Student: The target is a DUF2190 family protein from an uncultured Desulfovibrio species, with this sequence: MQNFVREGRCIDYTPTADVLGGDIVVFPGMIAIASTDIPAGETGACEVNGVYELPKAAEAIAQGTRVYISETVDNNVTTHTATATAGPIYAGIAWETAAQDDAVVEVKINFGAPVAAKAGA

The starting nanobody, numbered sequentially along its chain, is: QVQLVESGGGSVQPGESLRLSCQASGRSVRFLIAAWYRQAPGKQRELVARILNVENIYYGDSAWGRFTISRDNTRNTVYLQMTSLNVEDTAVYYCNGIGYENPGSRKMTSYWGRGTQVTVSS

Here is the predicted structure of the unmutated complex.
């Protein structure tokens, strides 16, 4: 394979503020999950595929639904919330149905497409 | 070792208000999600309210319109303001926090308090 470079399961990330293992990291076109704690200014690995539990909005999300990340700033703290409401940050596909009162949703991250094309437009 | 400690429970008359607090003690853990549950005698534990952030709050049917959940992330504290209390609100109220236990963990861990008694009686 003349153009193969590597598997691409992880991406290196150098944060400007401390990142804890398990945190959602937002890139321009995808998300990642920090593999370990990454101190500000240091480089660490982030996972870009797989199924992860993400904190979710107070809504039911059916299996196979497109999941996005909304960002909320409150008292200078930014939090990331998985939601079925479309927005600029795509997370992936819900891998299991999550009820409205469930705290988390399982998402296959960066899988699928961020907006469904309508048939016969 | 992480422990959640509830406070603010007690006995009140119907129509009165109470404010419950929950604070983590011991090892510092950043909770992504916080909640209040309650369990009345002879009933199953039920979700009262859950908060991720100010834009993502869930209220159970029994709490809707009467209770308000909030959190102060700078103090790692979650609150439940209960108003218009009635006898059916008598229960043990439990604080629940969900976060990552270990660095690199992809599984969230649920932590529970010991509970605080709320009694509403004439």
């Amino acid at each position: 394979m003349q153009n193969f470079v590597r598997e691409g399961r992880c991406i290196d990330y150098t944060p400007t503020a401390d990142v804890l293992g398990g945190d959602i990291v937002v890139f321009p076109g995808m998300i990642a999950i920090a593999s370990t704690d990454i101190p500000a200014g240091e480089t660490g690995a982030c996972e870009v595929n797989g199924v992860y539990e993400l904190p979710k909005a107070a809504e039911a999300i059916a299996q196979g639904t497109r999941v996005y990340i909304s960002e909320t700033v409150d008292n200078n703290v930014t939090t990331h919330t998985a939601t079925a409401t479309a927005g600029p940050i795509y997370a992936g596909i819900a891998w299991e149905t999550a009820a409205q009162d469930d705290a988390v949703v399982e998402v296959k991250i960066n899988f699928g497409a961020p907006v469904a094309a309508k048939a016969g437009a | 070792q992480v422990q959640l400690v509830e406070s603010g429970g007690g006995s009140v008359q119907p129509g009165e208000s109470l404010r419950l607090s929950c604070q983590a003690s011991g090892r510092s853990v950043r909770f992504l999600i916080a909640a209040w549950y309650r369990q009345a005698p002879g009933k199953q534990r039920e979700l009262v309210a859950r908060i991720l952030n100010v834009e993502n709050i869930y209220y159970g049917d029994s709490a809707w319109g009467r209770f308000t959940i909030s959190r102060d992330n700078t103090r790692n504290t979650v609150y439940l303001q209960m108003t218009s209390l009635n006898v059916e609100d008598t229960a043990v109220y439990y604080c629940n926090g969900i976060g990552y236990e270990n660095p690199g963990s992809r599984k969230m861990t649920s932590y529970w308090g010991r509970g605080t008694q709320v009694t509403v009686s004439s």

Tutor: All the structures and binding outcomes here are predictions, with no affinity measurements behind them.

Student: What does Arg106Pro/Lys107Arg do?

Tutor: Computed binding stays about level, so the starting design remains the template. In CDR3, Arg106 rests against the target's Tyr52 and hydrogen-bonds to it, while Lys107 grazes the target's Glu53. Neither replacement keeps a stable contact, which suggests the original ones contribute little.

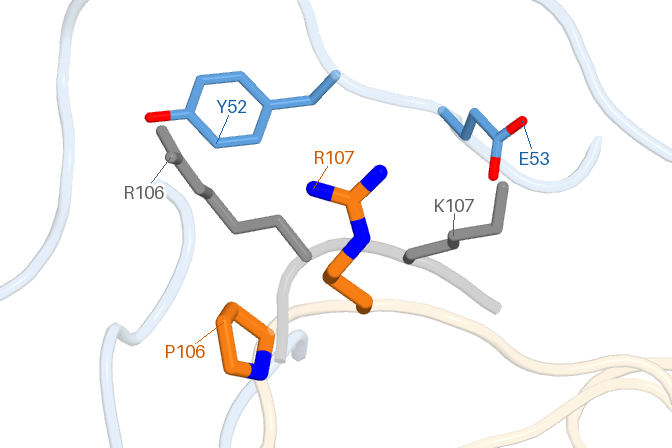
Arg106Pro/Lys107Arg near target Tyr52 and Glu53, with old side chains gray, new ones orange and target residues blue. In every panel, a dashed line is a polar contact in that particular model; the description keeps to bonds found in a majority of the models.

Student: How about Asn53His, in CDR2?

Tutor: It is a poorer predicted binder. Asn53 lies against the target's Thr72 and hydrogen-bonds to its Thr79 and Thr81. With histidine, no reliable binding position emerges. A small amide may fit among those hydroxyls better than a ring.

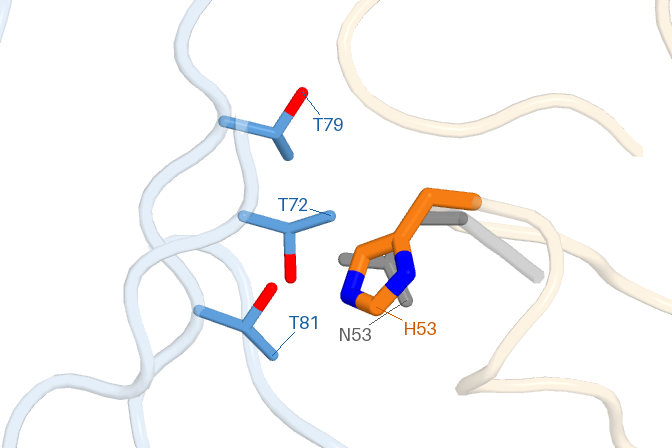
Asn53His beside target Thr72, Thr79 and Thr81.

Student: And Glu55Gly?

Tutor: Computed binding goes down sharply. The binder's Glu55 both touches and hydrogen-bonds to the target's Thr72, and the variant cannot be placed with confidence. Glycine removes that side chain and may also loosen CDR2.

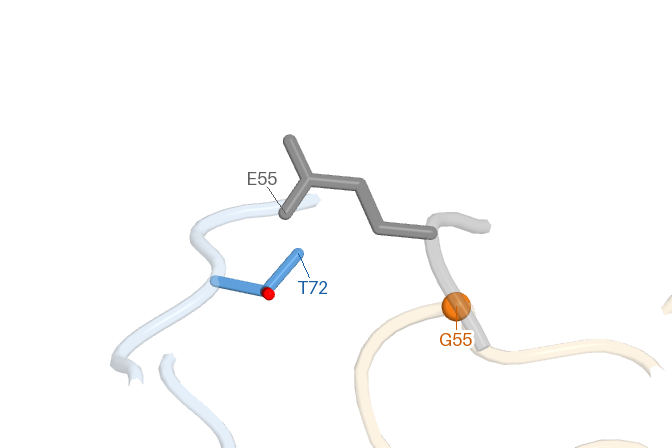
Glu55Gly near target Thr72, with the variant laid onto the template's pose.

Student: What happens with Arg30Tyr/Tyr58Arg?

Tutor: Computed binding goes down, and the pose becomes uncertain. In the template, Arg30 of CDR1 touches the target's Leu20 and forms a salt bridge with its Asp23, which tyrosine cannot do. Tyr58 of CDR2 covers target Ala58, Gln100 and Asp101. Either substitution could be responsible.

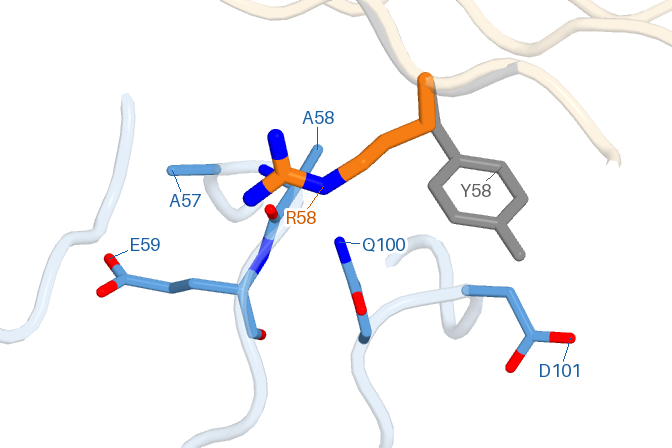
Tyr58Arg near target Ala58, Gln100 and Asp101, with the variant laid onto the template's pose.

Student: What about Ile98Met/Arg106Lys, both in CDR3?

Tutor: This is a better predicted binder and becomes the template. Ile98 only brushes the target's Ala103, whereas flexible Met98 settles against it. Lys106 stays against target Tyr52, giving up arginine's hydrogen bond there but gaining one between its backbone and that of target Glu53. The binder's Lys107 now leans on Glu53 too. CDR3 may sit more snugly along that strand, though neither mutation can take the credit alone.

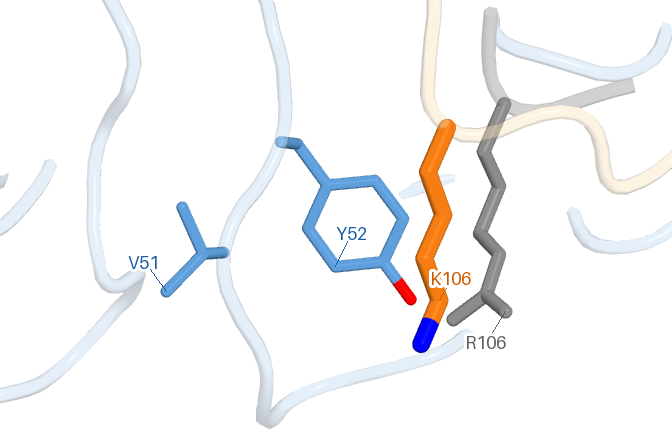
Arg106Lys beside target Val51 and Tyr52.

Student: On that template, what does Arg30Ala do?

Tutor: Computed binding goes down. Alanine loses both the contact with target Leu20 and the salt bridge to target Asp23, and the binder's Tyr58 slips off target Gln100. A new salt bridge from binder Arg27 to target Asp37 apparently cannot compensate. Position 30 seems to need arginine's reach and charge.

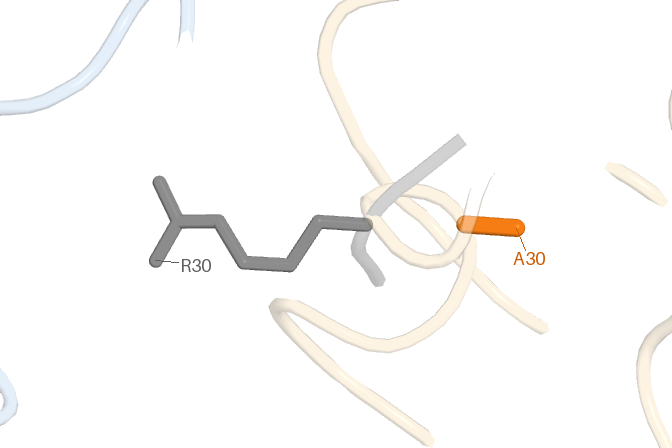
Arg30Ala, with the old binder laid onto the new pose and no target residue close enough to draw.

Student: How does Asn56Asp/Tyr100Ser fare?

Tutor: The pair makes a poorer predicted binder. In CDR2, Asp56 keeps asparagine's contact and hydrogen bond with the target's Thr81. In CDR3, Ser100 still touches target Gly22, but lacks the hydrogen bond that Tyr100 makes to the backbone of target Glu53. That loss may matter, as may the added charge.

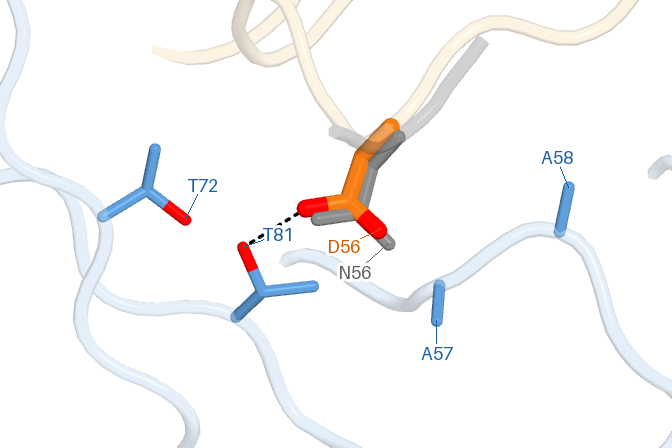
Asn56Asp among target Ala57, Ala58, Thr72 and Thr81.

Student: And Leu52Phe/Pro103Ser?

Tutor: Computed binding goes down. Leu52 in CDR2 sits against target Pro55 and Thr81, and phenylalanine additionally reaches Thr79 and His80. Ser103 in CDR3 touches target Thr36, as proline does. However, the binder's Leu32 leaves target Pro55 and its Tyr58 leaves target Gln100. The ring may push its neighbours away, or losing proline may relax CDR3.

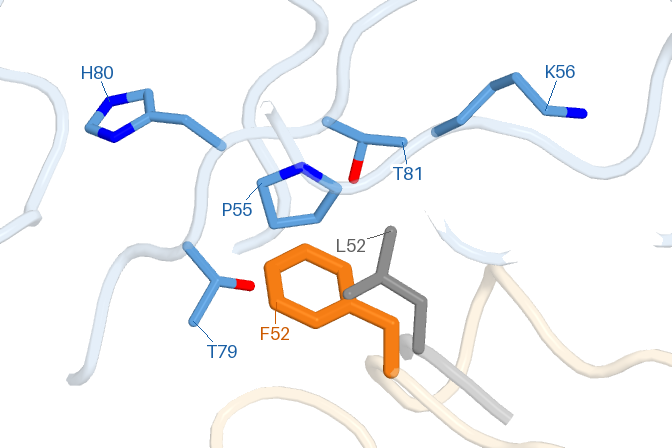
Leu52Phe near target Pro55, Thr79, His80 and Thr81.

Student: What does Asn56Asp do alone?

Tutor: By itself it gives a poorer predicted binder. The contact and hydrogen bond with target Thr81 survive, while the binder's Leu32 loses touch with target Pro55. Since the two side chains have similar shapes, the negative charge is a plausible cause. This mutation could account for the earlier decline with Tyr100Ser.

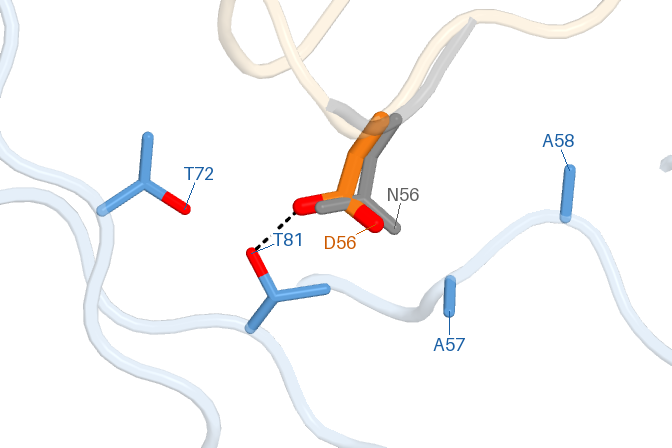
Asn56Asp alone, near target Ala57, Ala58, Thr72 and Thr81.

Student: What comes of Arg50Tyr/Asn53Gly?

Tutor: Computed binding goes down steeply, with no dependable pose. In the template's CDR2, Arg50 hydrogen-bonds to the backbone of target Asp101 and touches target Ala103. Tyrosine may fit badly there, while glycine at 53 removes the amide that bonds to the target's threonines. Their separate costs are unknown.

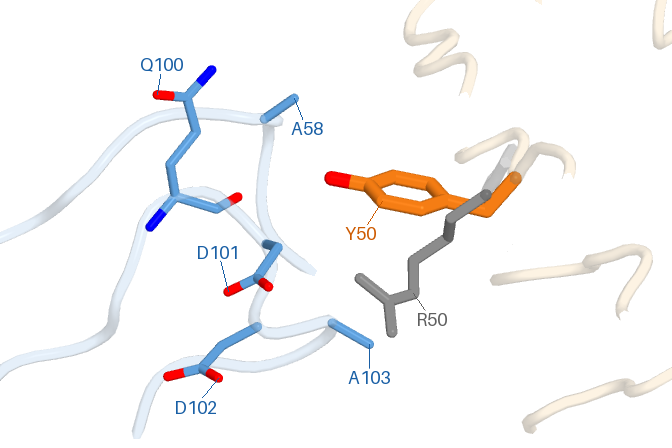
Arg50Tyr near target Gln100, Asp101, Asp102 and Ala103.

Student: And Leu32Trp/Pro103Glu?

Tutor: That is a much poorer predicted binder, and its placement is uncertain. The template's Leu32, in CDR1, meets target Pro55, and its Pro103 meets target Thr36. Tryptophan may be too bulky for the first site, while glutamate brings charge and flexibility to the second.

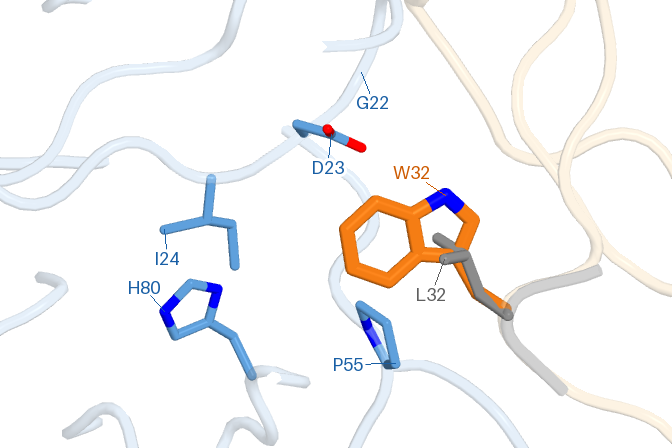
Leu32Trp near target Gly22, Asp23, Pro55 and His80.

Student: How about Arg50His/Leu52Val?

Tutor: Computed binding goes up, making this the template. His50 preserves arginine's contact with target Ala103 and its hydrogen bond to the target Asp101 backbone. Val52 keeps target Pro55 but lets go of Thr81. In CDR3, Met108 gains contact with target Leu54 as Met98 draws back from target Ala103. Shorter side chains may let the surfaces settle together, though this step cannot separate the two mutations.

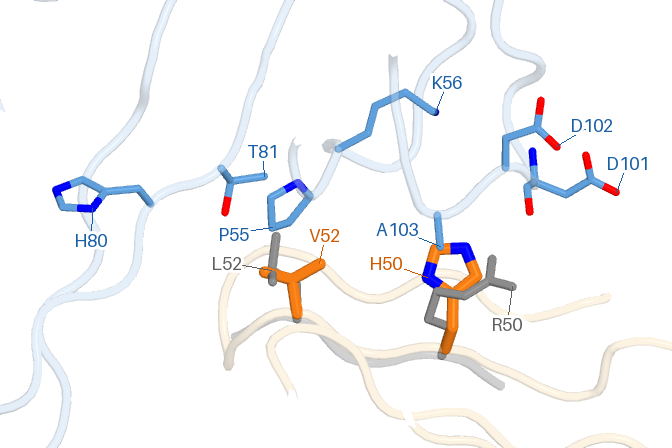
Arg50His/Leu52Val near target Pro55, Thr81, Asp101 and Ala103.

Student: What does Val54Asn/Met108Thr do from there?

Tutor: It yields a far poorer predicted binder, without a trustworthy pose. Val54 in CDR2 only skims target Thr72 and Asp74. Met108 lies across target Leu54, Pro55 and Val104, and its backbone hydrogen-bonds to target Glu53. Short, polar threonine would struggle to cover that hydrophobic patch, making it the likelier cause, though it is not tested alone.

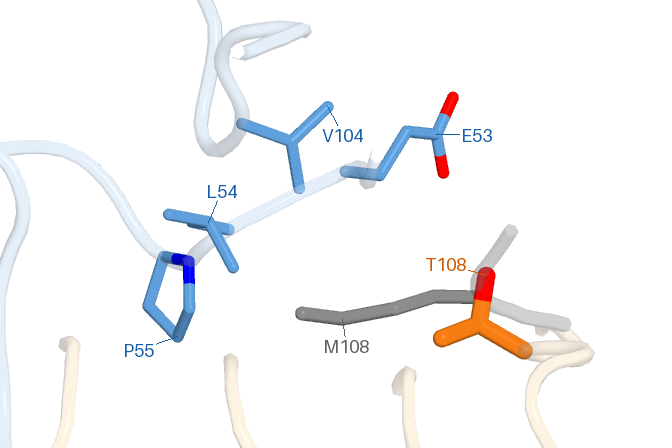
Met108Thr near target Glu53, Leu54, Pro55 and Val104, with the variant laid onto the template's pose.

Student: And Val54Lys/Tyr58Ala?

Tutor: Computed binding goes down. Lys54 makes fuller contact than valine with target Thr72 and Asp74, forming a salt bridge with the latter. But Ala58 in the binder scarcely reaches the target's Ala58, and tyrosine's contacts with target Gln100 and Asp101 vanish. Losing the broad ring probably outweighs the new charge pair.

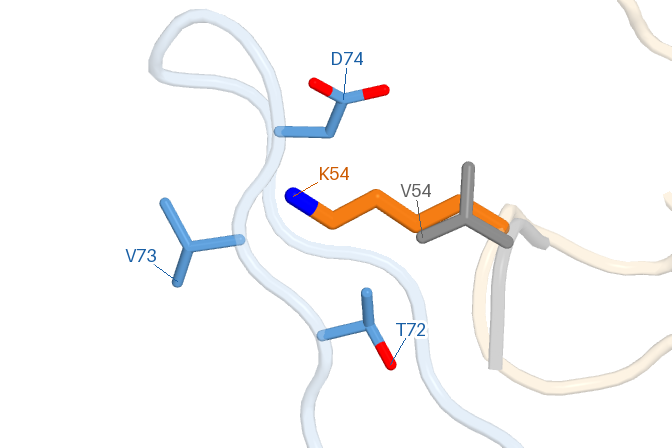
Val54Lys beside target Thr72, Val73 and Asp74.

Student: What about Tyr100Pro?

Tutor: Computed binding goes down a long way, leaving no convincing pose. The binder's Tyr100 rests on target Gly22 and hydrogen-bonds to the target Glu53 backbone. Proline has no hydrogen-bond donor and may also distort CDR3.

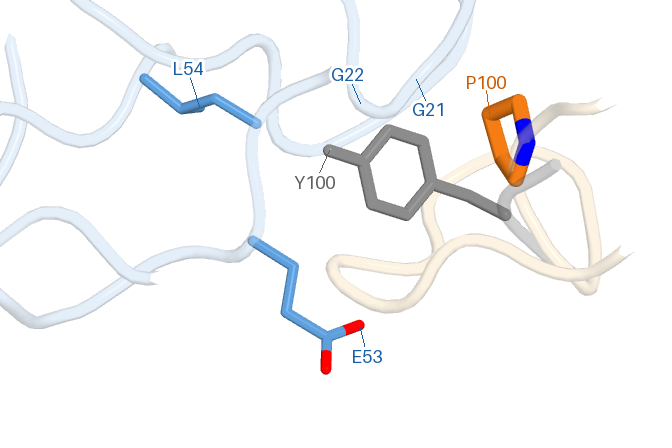
Tyr100Pro near target Gly21, Gly22, Glu53 and Leu54.

Student: How does Asn53Phe turn out?

Tutor: It is a much poorer predicted binder, with no secure placement. Phenylalanine cannot reproduce asparagine's hydrogen bonds to target Thr79 and Thr81, and may crowd Thr72. Together with the histidine and glycine variants, this suggests the site needs a compact polar side chain.

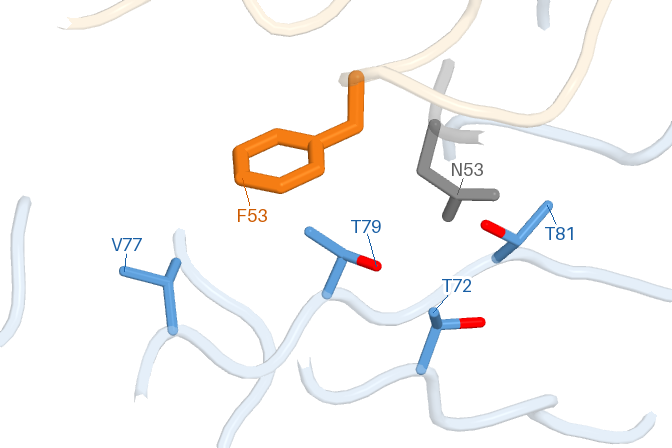
Asn53Phe among target Thr72, Val77, Thr79 and Thr81.

Student: And Met98Leu/Tyr100Ser?

Tutor: Computed binding goes down heavily, and the pose is unresolved. The template's Met98 is only just in touch with target Ala103 and Val104, while Tyr100 has its contacts with target Gly22 and Glu53. Every variant lacking this tyrosine fares worse, so serine is suspect, but branched leucine could also disturb the base of CDR3.

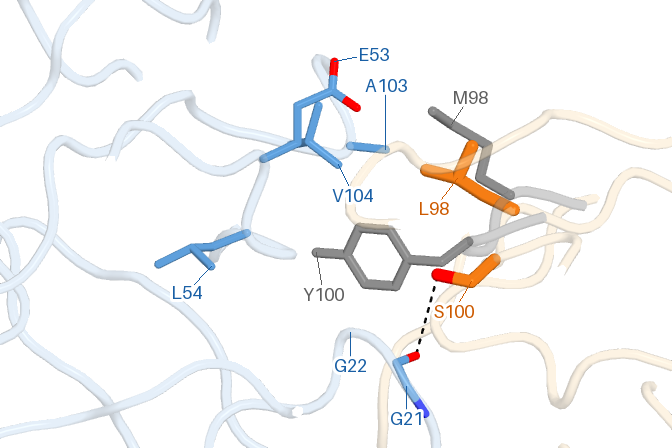
Met98Leu/Tyr100Ser near target Gly22, Glu53, Ala103 and Val104.

Student: What does Gly99Ala do?

Tutor: It gives a better predicted binder and is carried forward. Neither glycine nor alanine at this CDR3 position has a lasting target contact, although the binder's Asn53 gains a hydrogen bond to target Thr72. Alanine might steady the loop, but the contacts do not really explain the improvement.

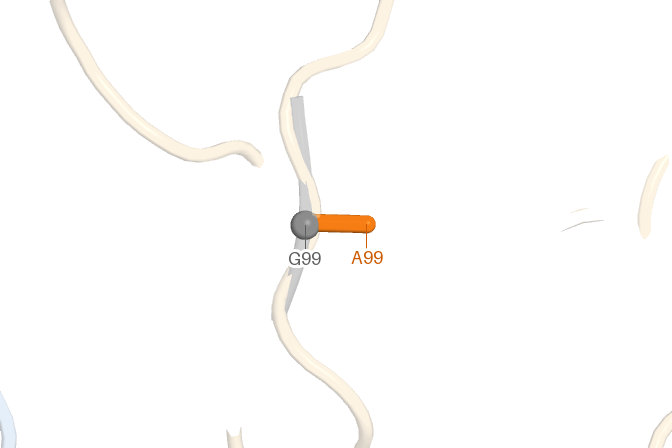
Gly99Ala, with no target residue close enough to draw.

Student: Which design comes out best overall?

Tutor: The one carrying Arg50His/Leu52Val/Ile98Met/Gly99Ala/Arg106Lys, a far better predicted binder than the start, with a confidently modelled interface. Its sequence is: QVQLVESGGGSVQPGESLRLSCQASGRSVRFLIAAWYRQAPGKQRELVAHIVNVENIYYGDSAWGRFTISRDNTRNTVYLQMTSLNVEDTAVYYCNGMAYENPGSKKMTSYWGRGTQVTVSS

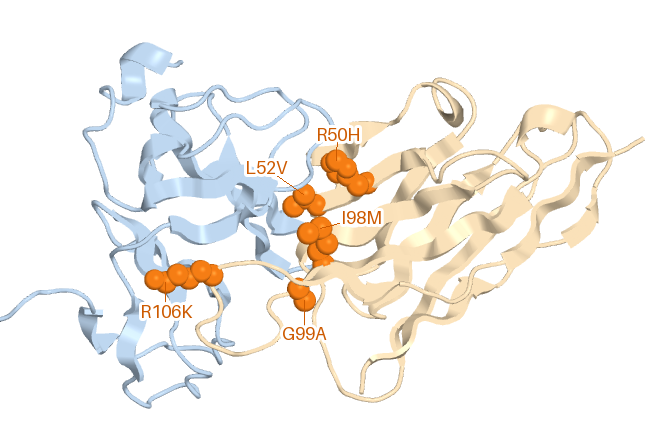
The final complex, with the target pale blue, the binder pale orange and side chains that differ from the start as orange spheres.

Student: So what does this target want from a binder?

Tutor: The predictions favor hydrophobic cover around the target's Pro55, supplied by binder Leu32, Ile33, Val52 and Met108, with the methionine also reaching target Leu54 and Val104. For the target's threonines at 72, 79 and 81, they favor hydrogen-bonding side chains: small neutral amides at binder positions 53 and 56, and glutamate at 55.

Around these, the binder's Arg30 pairs with target Asp23, its Tyr58 and His50 lie against the target loop around Asp101, and its Tyr100 spans target Gly22 and Glu53. The backbones of binder residues 106 and 108 also bond to that Glu53, and alanine is preferred to glycine at 99. His50 with Val52, and Met98 with Lys106, are supported only as pairs.

The predictions argue against rings at 53, aspartate at 56, glycine at 55, alanine at 30 and proline at 100. Less certainly, since the evidence comes from paired mutations, they discourage large aromatics at 32, 50 or 52 and shorter side chains at 58, 100 or 108.